Designing a minibinder against a bacterial DUF1566 domain-containing protein

Target sequence: MTGLTWEMKTNKDGVRNYNNPHDADNIYSWYDPTDPNPGTPVSGTDTKSFIDALNNAHFGGFSDWRLPTIKELAYIVNYSISLPGPTIDSGYFPNTQPAIYWTSTTYAVNTYTAWGMYFDSGTDGISSKSNSAFVRAVRGGQSGILG

Starting binder, 72 residues: MVKIKVSFGDNVPEELIEFGKKVFEEMKKDPEIEPLLDPEDDEEMEELAEKILDYMLEKTGIPINLSIRRLR

In silico complex, binder last:
Amino acid sequence: MTGLTWEMKTNKDGVRNYNNPHDADNIYSWYDPTDPNPGTPVSGTDTKSFIDALNNAHFGGFSDWRLPTIKELAYIVNYSISLPGPTIDSGYFPNTQPAIYWTSTTYAVNTYTAWGMYFDSGTDGISSKSNSAFVRAVRGGQSGILG
Amino acid sequence: MVKIKVSFGDNVPEELIEFGKKVFEEMKKDPEIEPLLDPEDDEEMEELAEKILDYMLEKTGIPINLSIRRLR
């Protein structure tokens, strides 16, 4: 156990619904105003809007929701599942798209991209911040969580 | 060996996608790029991504939205 609490996605029916931020079909462009290279805001359909929706609602009683890092997303990949995925334990993570999910991981040299995890094969990649990708929020996490 | 895939964003026009694919095929023949097409770590992935993005911008004149992923 990592002390992380993962958002559960819902409504994988091919229909986007941004009034429900947990809708598994919603896609978002990457925007984080705290990043030195924040991307372009697209109110309602950027990753900041997604995270704000969870935090403003105090979802699950928490207000510390965030995008996972690439390492955190890699932690929930099930590498024994083959294409077409989703490469994740569907008992714990139902409604996962076999596609790219955004992370908070960026690098200063690559100013207009961010890392994502592809859940069709469980591999990572880099995508333009203005592209759309799926999202799954996480909260918590502290050093020494198992200790 | 090529162990990455380049994909184009949903809002990229088809003729630009087709041109970008041709640009990527030419780029794969570049001796400075070819060894990077099997990146082993995050630093190699970032180096490759930067080169692909810069090459695409140079050849197409616009910052095409794209994704670069590792293959299994």

The site centred on a target strand running from Gly122 to Ser128, flanked by the aromatic side chains of Tyr107, Trp115 and Tyr118 and by largely polar loops. The binder's second strand paired with the target strand through backbone hydrogen bonds, while its second helix lay against Tyr107, Val109, Trp115 and Ile126. All structures and outcomes here were computed rather than measured, with each change judged by its predicted interface. Each trial altered the incumbent, meaning the best design up to that point.

1. E46M changed a glutamate in the binder's second helix that rested against target Tyr107 and Trp115. The change was predicted to be neutral, and the incumbent stayed. Methionine touched the same two rings, which suggests that either long, flexible side chain could supply this packing and that the charge added little.

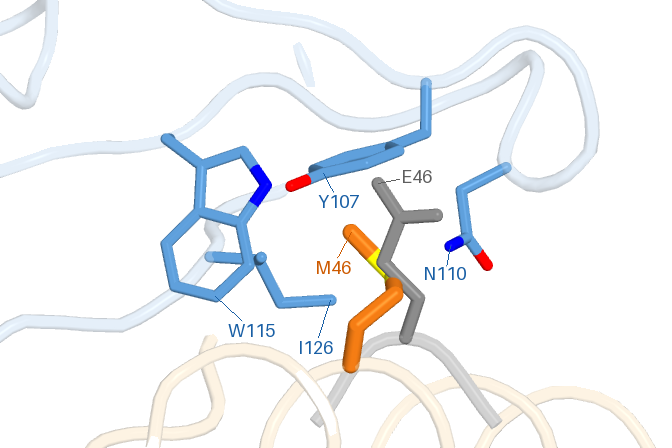
E46M near target Tyr107 and Trp115, with the old side chain gray, the new one orange and target residues blue. These views use one predicted model apiece and draw its polar contacts as dashes; the discussion ignores those that don't recur across predictions.

2. L66M altered the binder's pairing strand, where the backbone of Leu66 hydrogen-bonded to target Ser128 and Asn131. The variant scored about level with the incumbent and was not kept. Methionine preserved those bonds, as might be expected when the contacts belong to the main chain and one hydrophobic side chain replaces another.

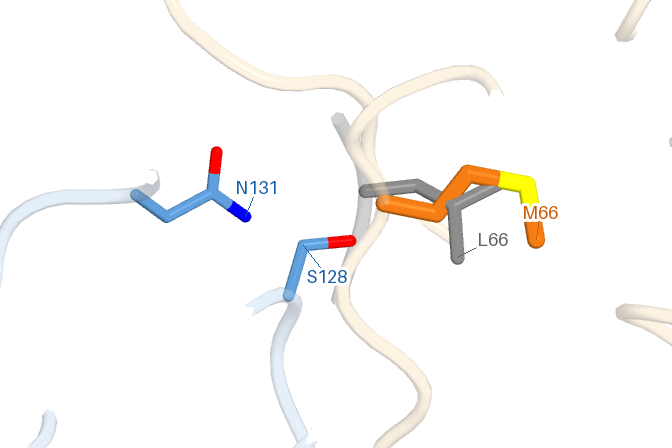
L66M beside target Ser128 and Asn131.

3. L66D put an acid at the same position, again replacing the leucine whose backbone held target Ser128 and Asn131. The modelled interface deteriorated sharply, and the binder could no longer be placed reliably. Aspartate is charged and a poor strand former, so it may have unsettled the segment that presents those backbone groups.

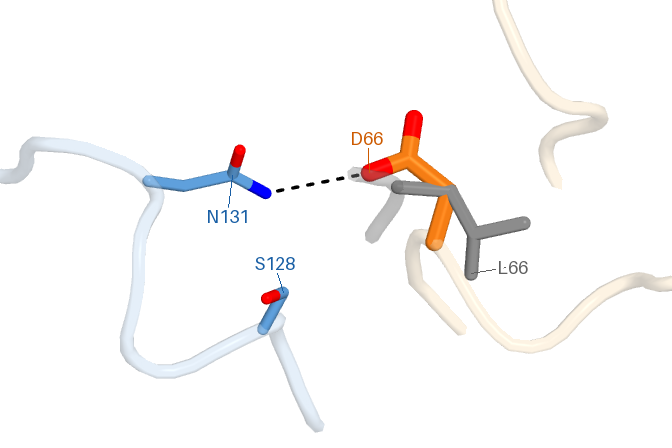
Target Ser128 and Asn131 around the L66D change.

4. I68T lay further along the binder strand, where Ile68 paired backbone to backbone with target Ile126. The predicted loss was large, with no trustworthy arrangement of the complex. Threonine keeps isoleucine's branched shape but is smaller and more polar, so hydrophobic bulk was probably needed to support the strand here.

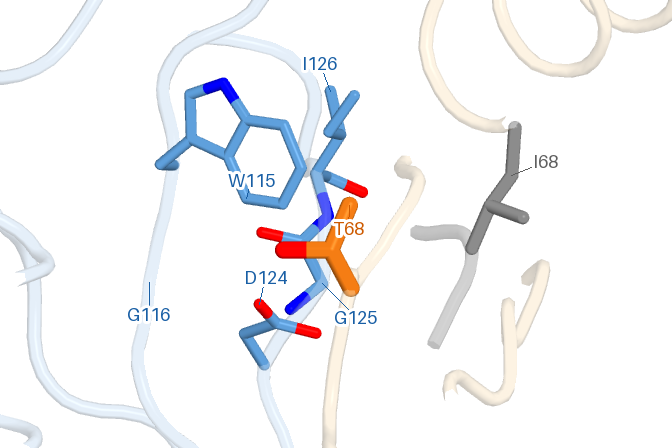
I68T, overlaid on the incumbent's pose, near target Trp115, Gly125 and Ile126.

5. E46N shortened the binder glutamate lying against target Tyr107 and Trp115 and removed its charge. The modelled interface improved, and this variant became the incumbent. Asn46 kept the Tyr107 contact, left Trp115, and hydrogen-bonded to target Asn110 through both side chain and backbone; binder Arg70 also gained packing against target Asp124. Since methionine had removed the charge without benefit, the gain probably came from a compact amide able to form hydrogen bonds.

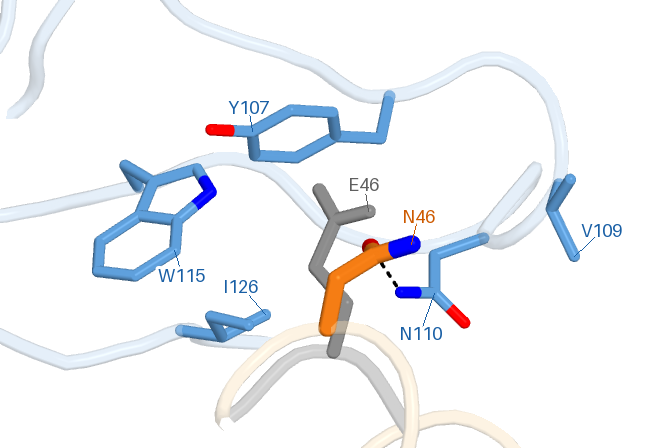
E46N among target Tyr107, Asn110 and Trp115.

6. R69W replaced a binder arginine that lay against target Tyr118, formed a salt bridge with Asp120 and hydrogen-bonded to Ser121 and Thr123. The variant scored far below the incumbent. Tryptophan retained only the Tyr118 contact. An aromatic ring apparently could not make up for a positively charged group that served several polar partners at once.

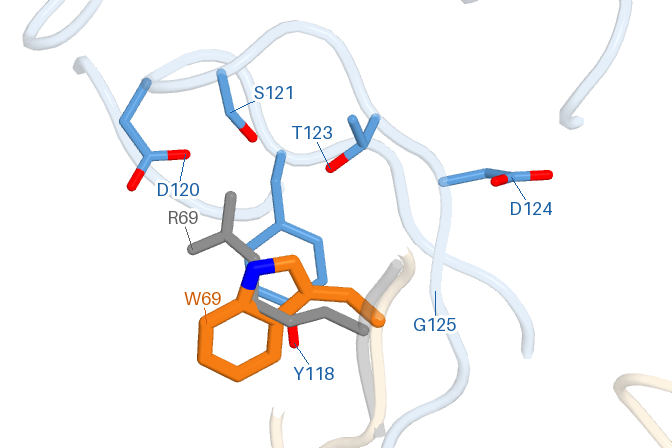
R69W with target Tyr118, Asp120, Ser121 and Thr123.

7. L66T introduced a small, branched side chain at the binder leucine whose backbone bonded to target Ser128 and Asn131. By the score there was little difference, so leucine remained. Thr66 held Ser128 but not Asn131, and binder Arg72 lost its hydrogen bonds to the backbone of target Tyr79 and Ile81. Those bonds seemed dispensable in this variant, and threonine's preference for strands may explain why it was tolerated.

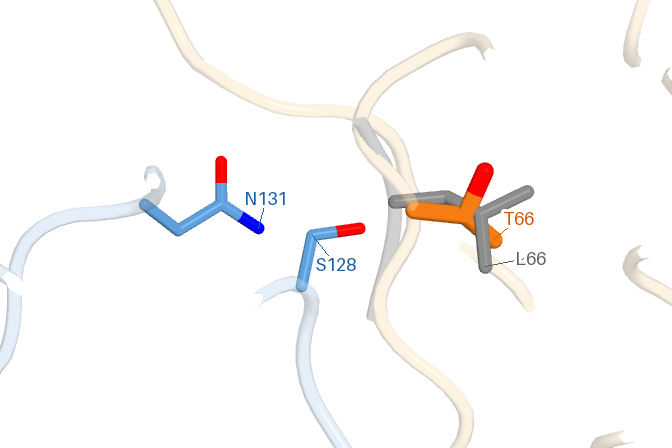
L66T next to target Ser128 and Asn131.

8. P63R changed a proline in the binder loop before the pairing strand, which had no consistent contact with the target. The result was a predicted gain, and the new incumbent carried both E46N and P63R. Arg63 reached target Tyr112, and arginine's long chain and flat, charged tip generally suit an aromatic ring. This added contact plausibly explained the gain, though removing proline may also have relaxed the loop. Binder Asn46 gave up its backbone bond to target Asn110; in this design it touched Tyr107 and Trp115 and hydrogen-bonded to the latter.

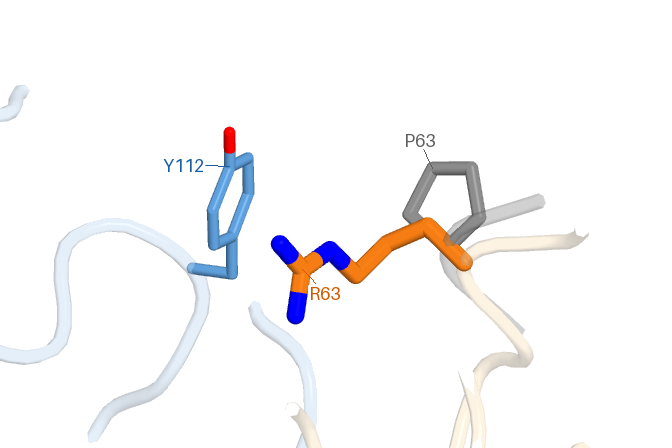
P63R and target Tyr112.

9. R70K exchanged one positive residue for another on the binder strand. Arg70 had made backbone hydrogen bonds to target Thr123 and Asp124, plus a salt bridge to Asp124. The variant was greatly inferior by the score. Lysine kept the backbone bonds and lay against both residues, but the salt bridge disappeared, as did the packing of binder Arg72 on Thr123. Charge alone seemed insufficient: arginine's reach and forked tip were probably what engaged the aspartate.

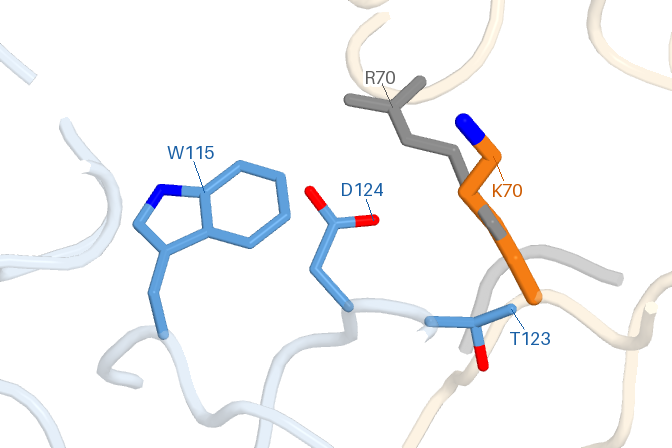
R70K near target Trp115, Thr123 and Asp124.

10. N46L substituted a hydrophobic residue of similar size for the binder asparagine that touched target Tyr107 and hydrogen-bonded to Trp115. The change was predicted to be deleterious. Leucine contacted only Tyr107, while binder Asp42 lost its contact with target Trp115 and binder Met45 its contact with Ile126. The amide had probably helped seat the helix in a way that a nonpolar side chain could not.

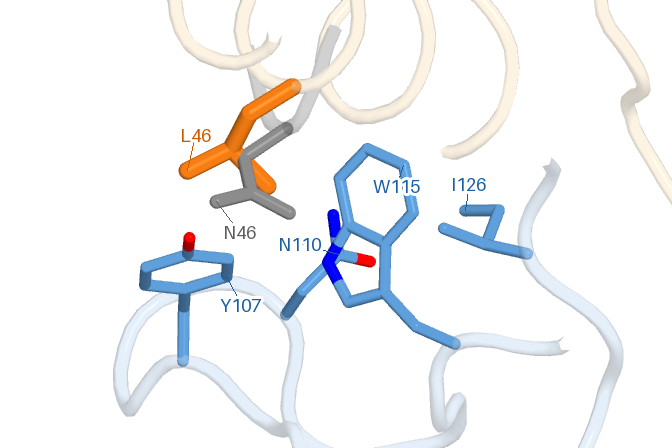
L46 replacing asparagine (N46L) among target Tyr107, Trp115 and Ile126.

11. L53A trimmed a leucine in the binder's second helix that only grazed target Asn110 and Thr113. A large predicted loss followed. Alanine made no lasting target contact, and binder Arg69 lost its hydrogen bond to target Thr123. Such small contact changes hardly accounted for the result; leucine may have helped hold the binder's helix and strand together.

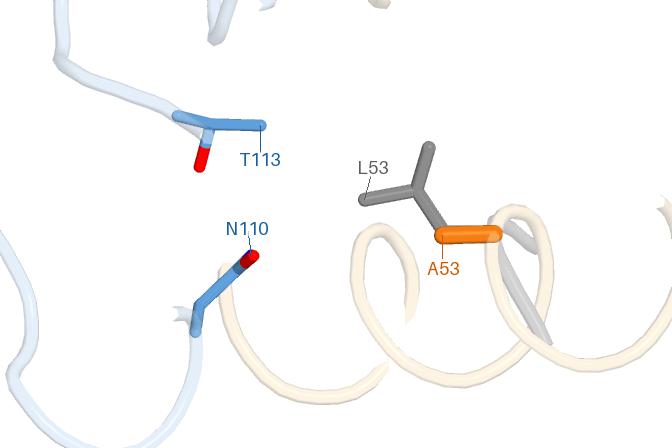
L53A opposite target Asn110 and Thr113.

12. L71F enlarged a residue near the binder's C-terminus, where Leu71 lightly brushed target Thr123. The variant scored below the incumbent. Phenylalanine found no consistent partner on the target. The contacts offered little explanation, although a rigid ring might have fitted poorly between binder Arg70 and Arg72.

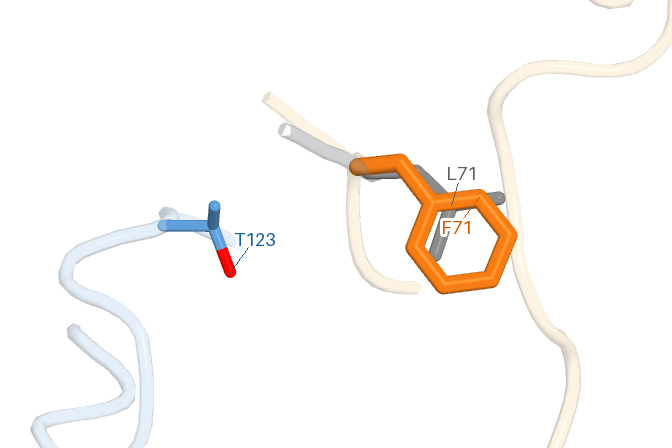
L71F beside target Thr123.

13. N65Y changed the binder residue just before the pairing strand, which rested on target Ser128 and hydrogen-bonded to Ser130. The modelled interface deteriorated severely. Tyrosine lay against both serines, but the hydrogen bond was gone. This polar patch appeared to favor a short, well-placed bonding partner over a larger contact surface.

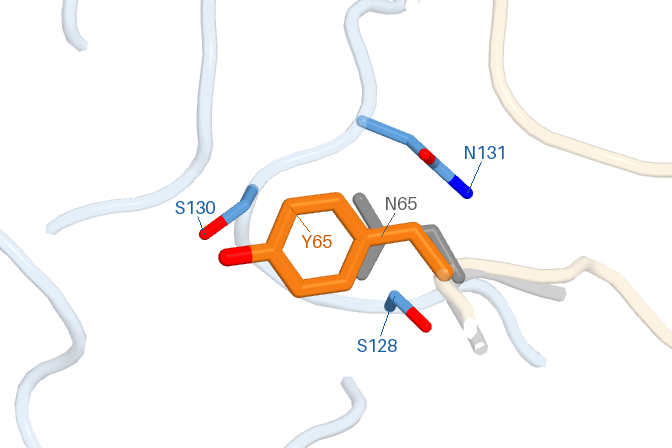
N65Y with target Ser128, Ser130 and Asn131.

14. G9Y added a large side chain to a binder loop, at a glycine that made only glancing contact with target Asn131. The change was predicted to be strongly deleterious. Tyrosine did pack against Asn131, so contact alone did not explain the outcome. The loop may have needed a backbone conformation that glycine adopts easily, or the ring may have crowded the end of the paired strands.

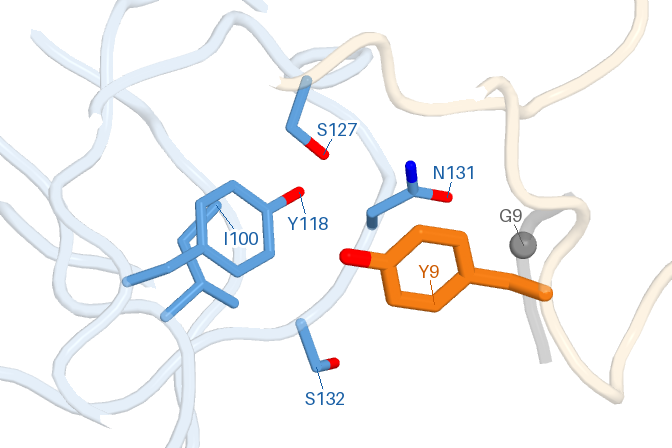
G9Y near target Ser127, Asn131 and Ser132.

15. R70D reversed the charge of the binder arginine that bonded to target Thr123 and formed the salt bridge with Asp124. The variant scored far below the incumbent, and its placement on the target was uncertain. An aspartate here would be expected to repel Asp124, which already had binder Asp42 nearby. Together with the lysine result, this pointed to a specific preference for arginine.

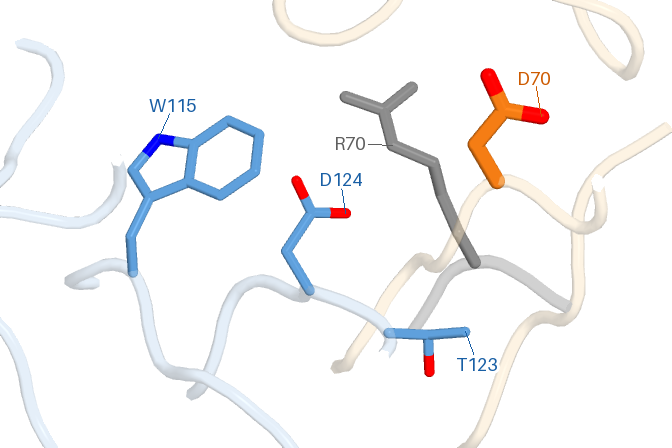
R70D, overlaid on the incumbent's pose, near target Thr123 and Asp124.

16. L66Q placed a long, polar side chain at the binder leucine whose backbone bonded to target Ser128 and Asn131. The variant was much inferior by the score. Gln66 kept the Ser128 bonds and lost Asn131, but so had threonine, at little cost. The helix contacts also shifted: binder Asn46, Ala49 and Glu50 gained interactions with target Tyr107, while Asp42 and Asn46 lost interactions with Trp115, and Met45 left Ile126. With methionine and threonine tolerated but aspartate and glutamine not, a strongly polar group here probably disturbed the packing that positions the helix.

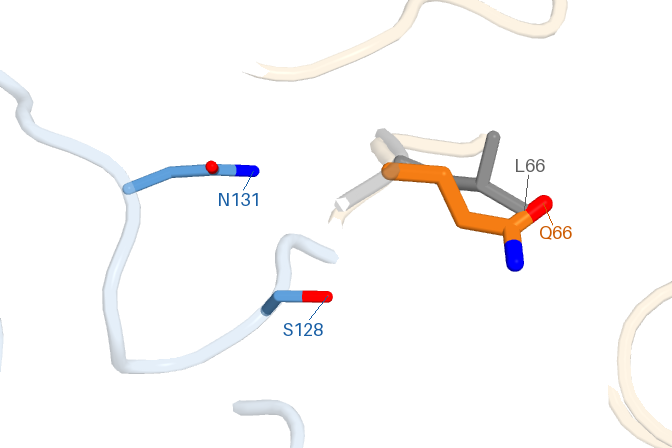
L66Q alongside target Ser128 and Asn131.

17. L53E put a charge at the binder helix leucine that skimmed target Asn110 and Thr113. The outcome was a predicted loss, though a smaller one than with alanine. Glutamate made only faint contact with those residues and with Tyr112. Its longer side chain may have replaced some of leucine's bulk without matching its hydrophobic packing.

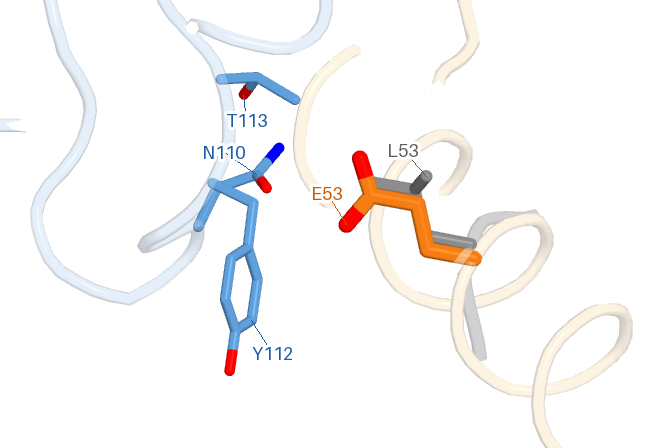
L53E near target Asn110, Tyr112 and Thr113.

The best design overall came from trial 8 and carried E46N and P63R. It scored above the starting binder, and its interface was predicted with confidence.

Final binder: MVKIKVSFGDNVPEELIEFGKKVFEEMKKDPEIEPLLDPEDDEEMNELAEKILDYMLEKTGIRINLSIRRLR

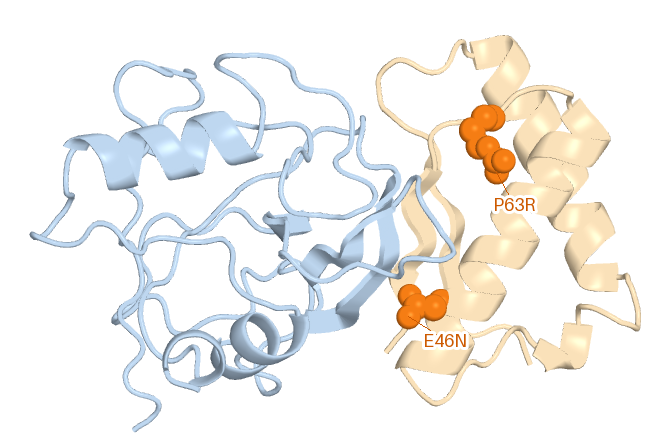
The whole final complex, with the target pale blue, the binder pale orange and the side chains that differ from the start shown as orange spheres.

For this target, the predictions favored a binder strand paired through positions 66, 68 and 70 with target Ser128, Ile126 and Asp124. Binder position 66 accepted leucine, methionine or threonine, while position 68 preferred isoleucine to threonine. Two binder arginines appeared central: Arg69 for target Asp120, Ser121 and Thr123, and Arg70 for Asp124. Around the strand, the predictions favored small amides at binder position 46, against target Tyr107 and Trp115, and at 65, beside Ser130, along with an arginine at 63 to reach Tyr112. They also favored keeping binder Gly9, Leu53 and Leu71, despite their sparse target contacts. The changes to avoid, on this computed evidence, were strongly polar groups at 66, lost hydrophobic bulk at 53 or 68, lysine or an acid at 70, and aromatic rings at 9, 65, 69 or 71.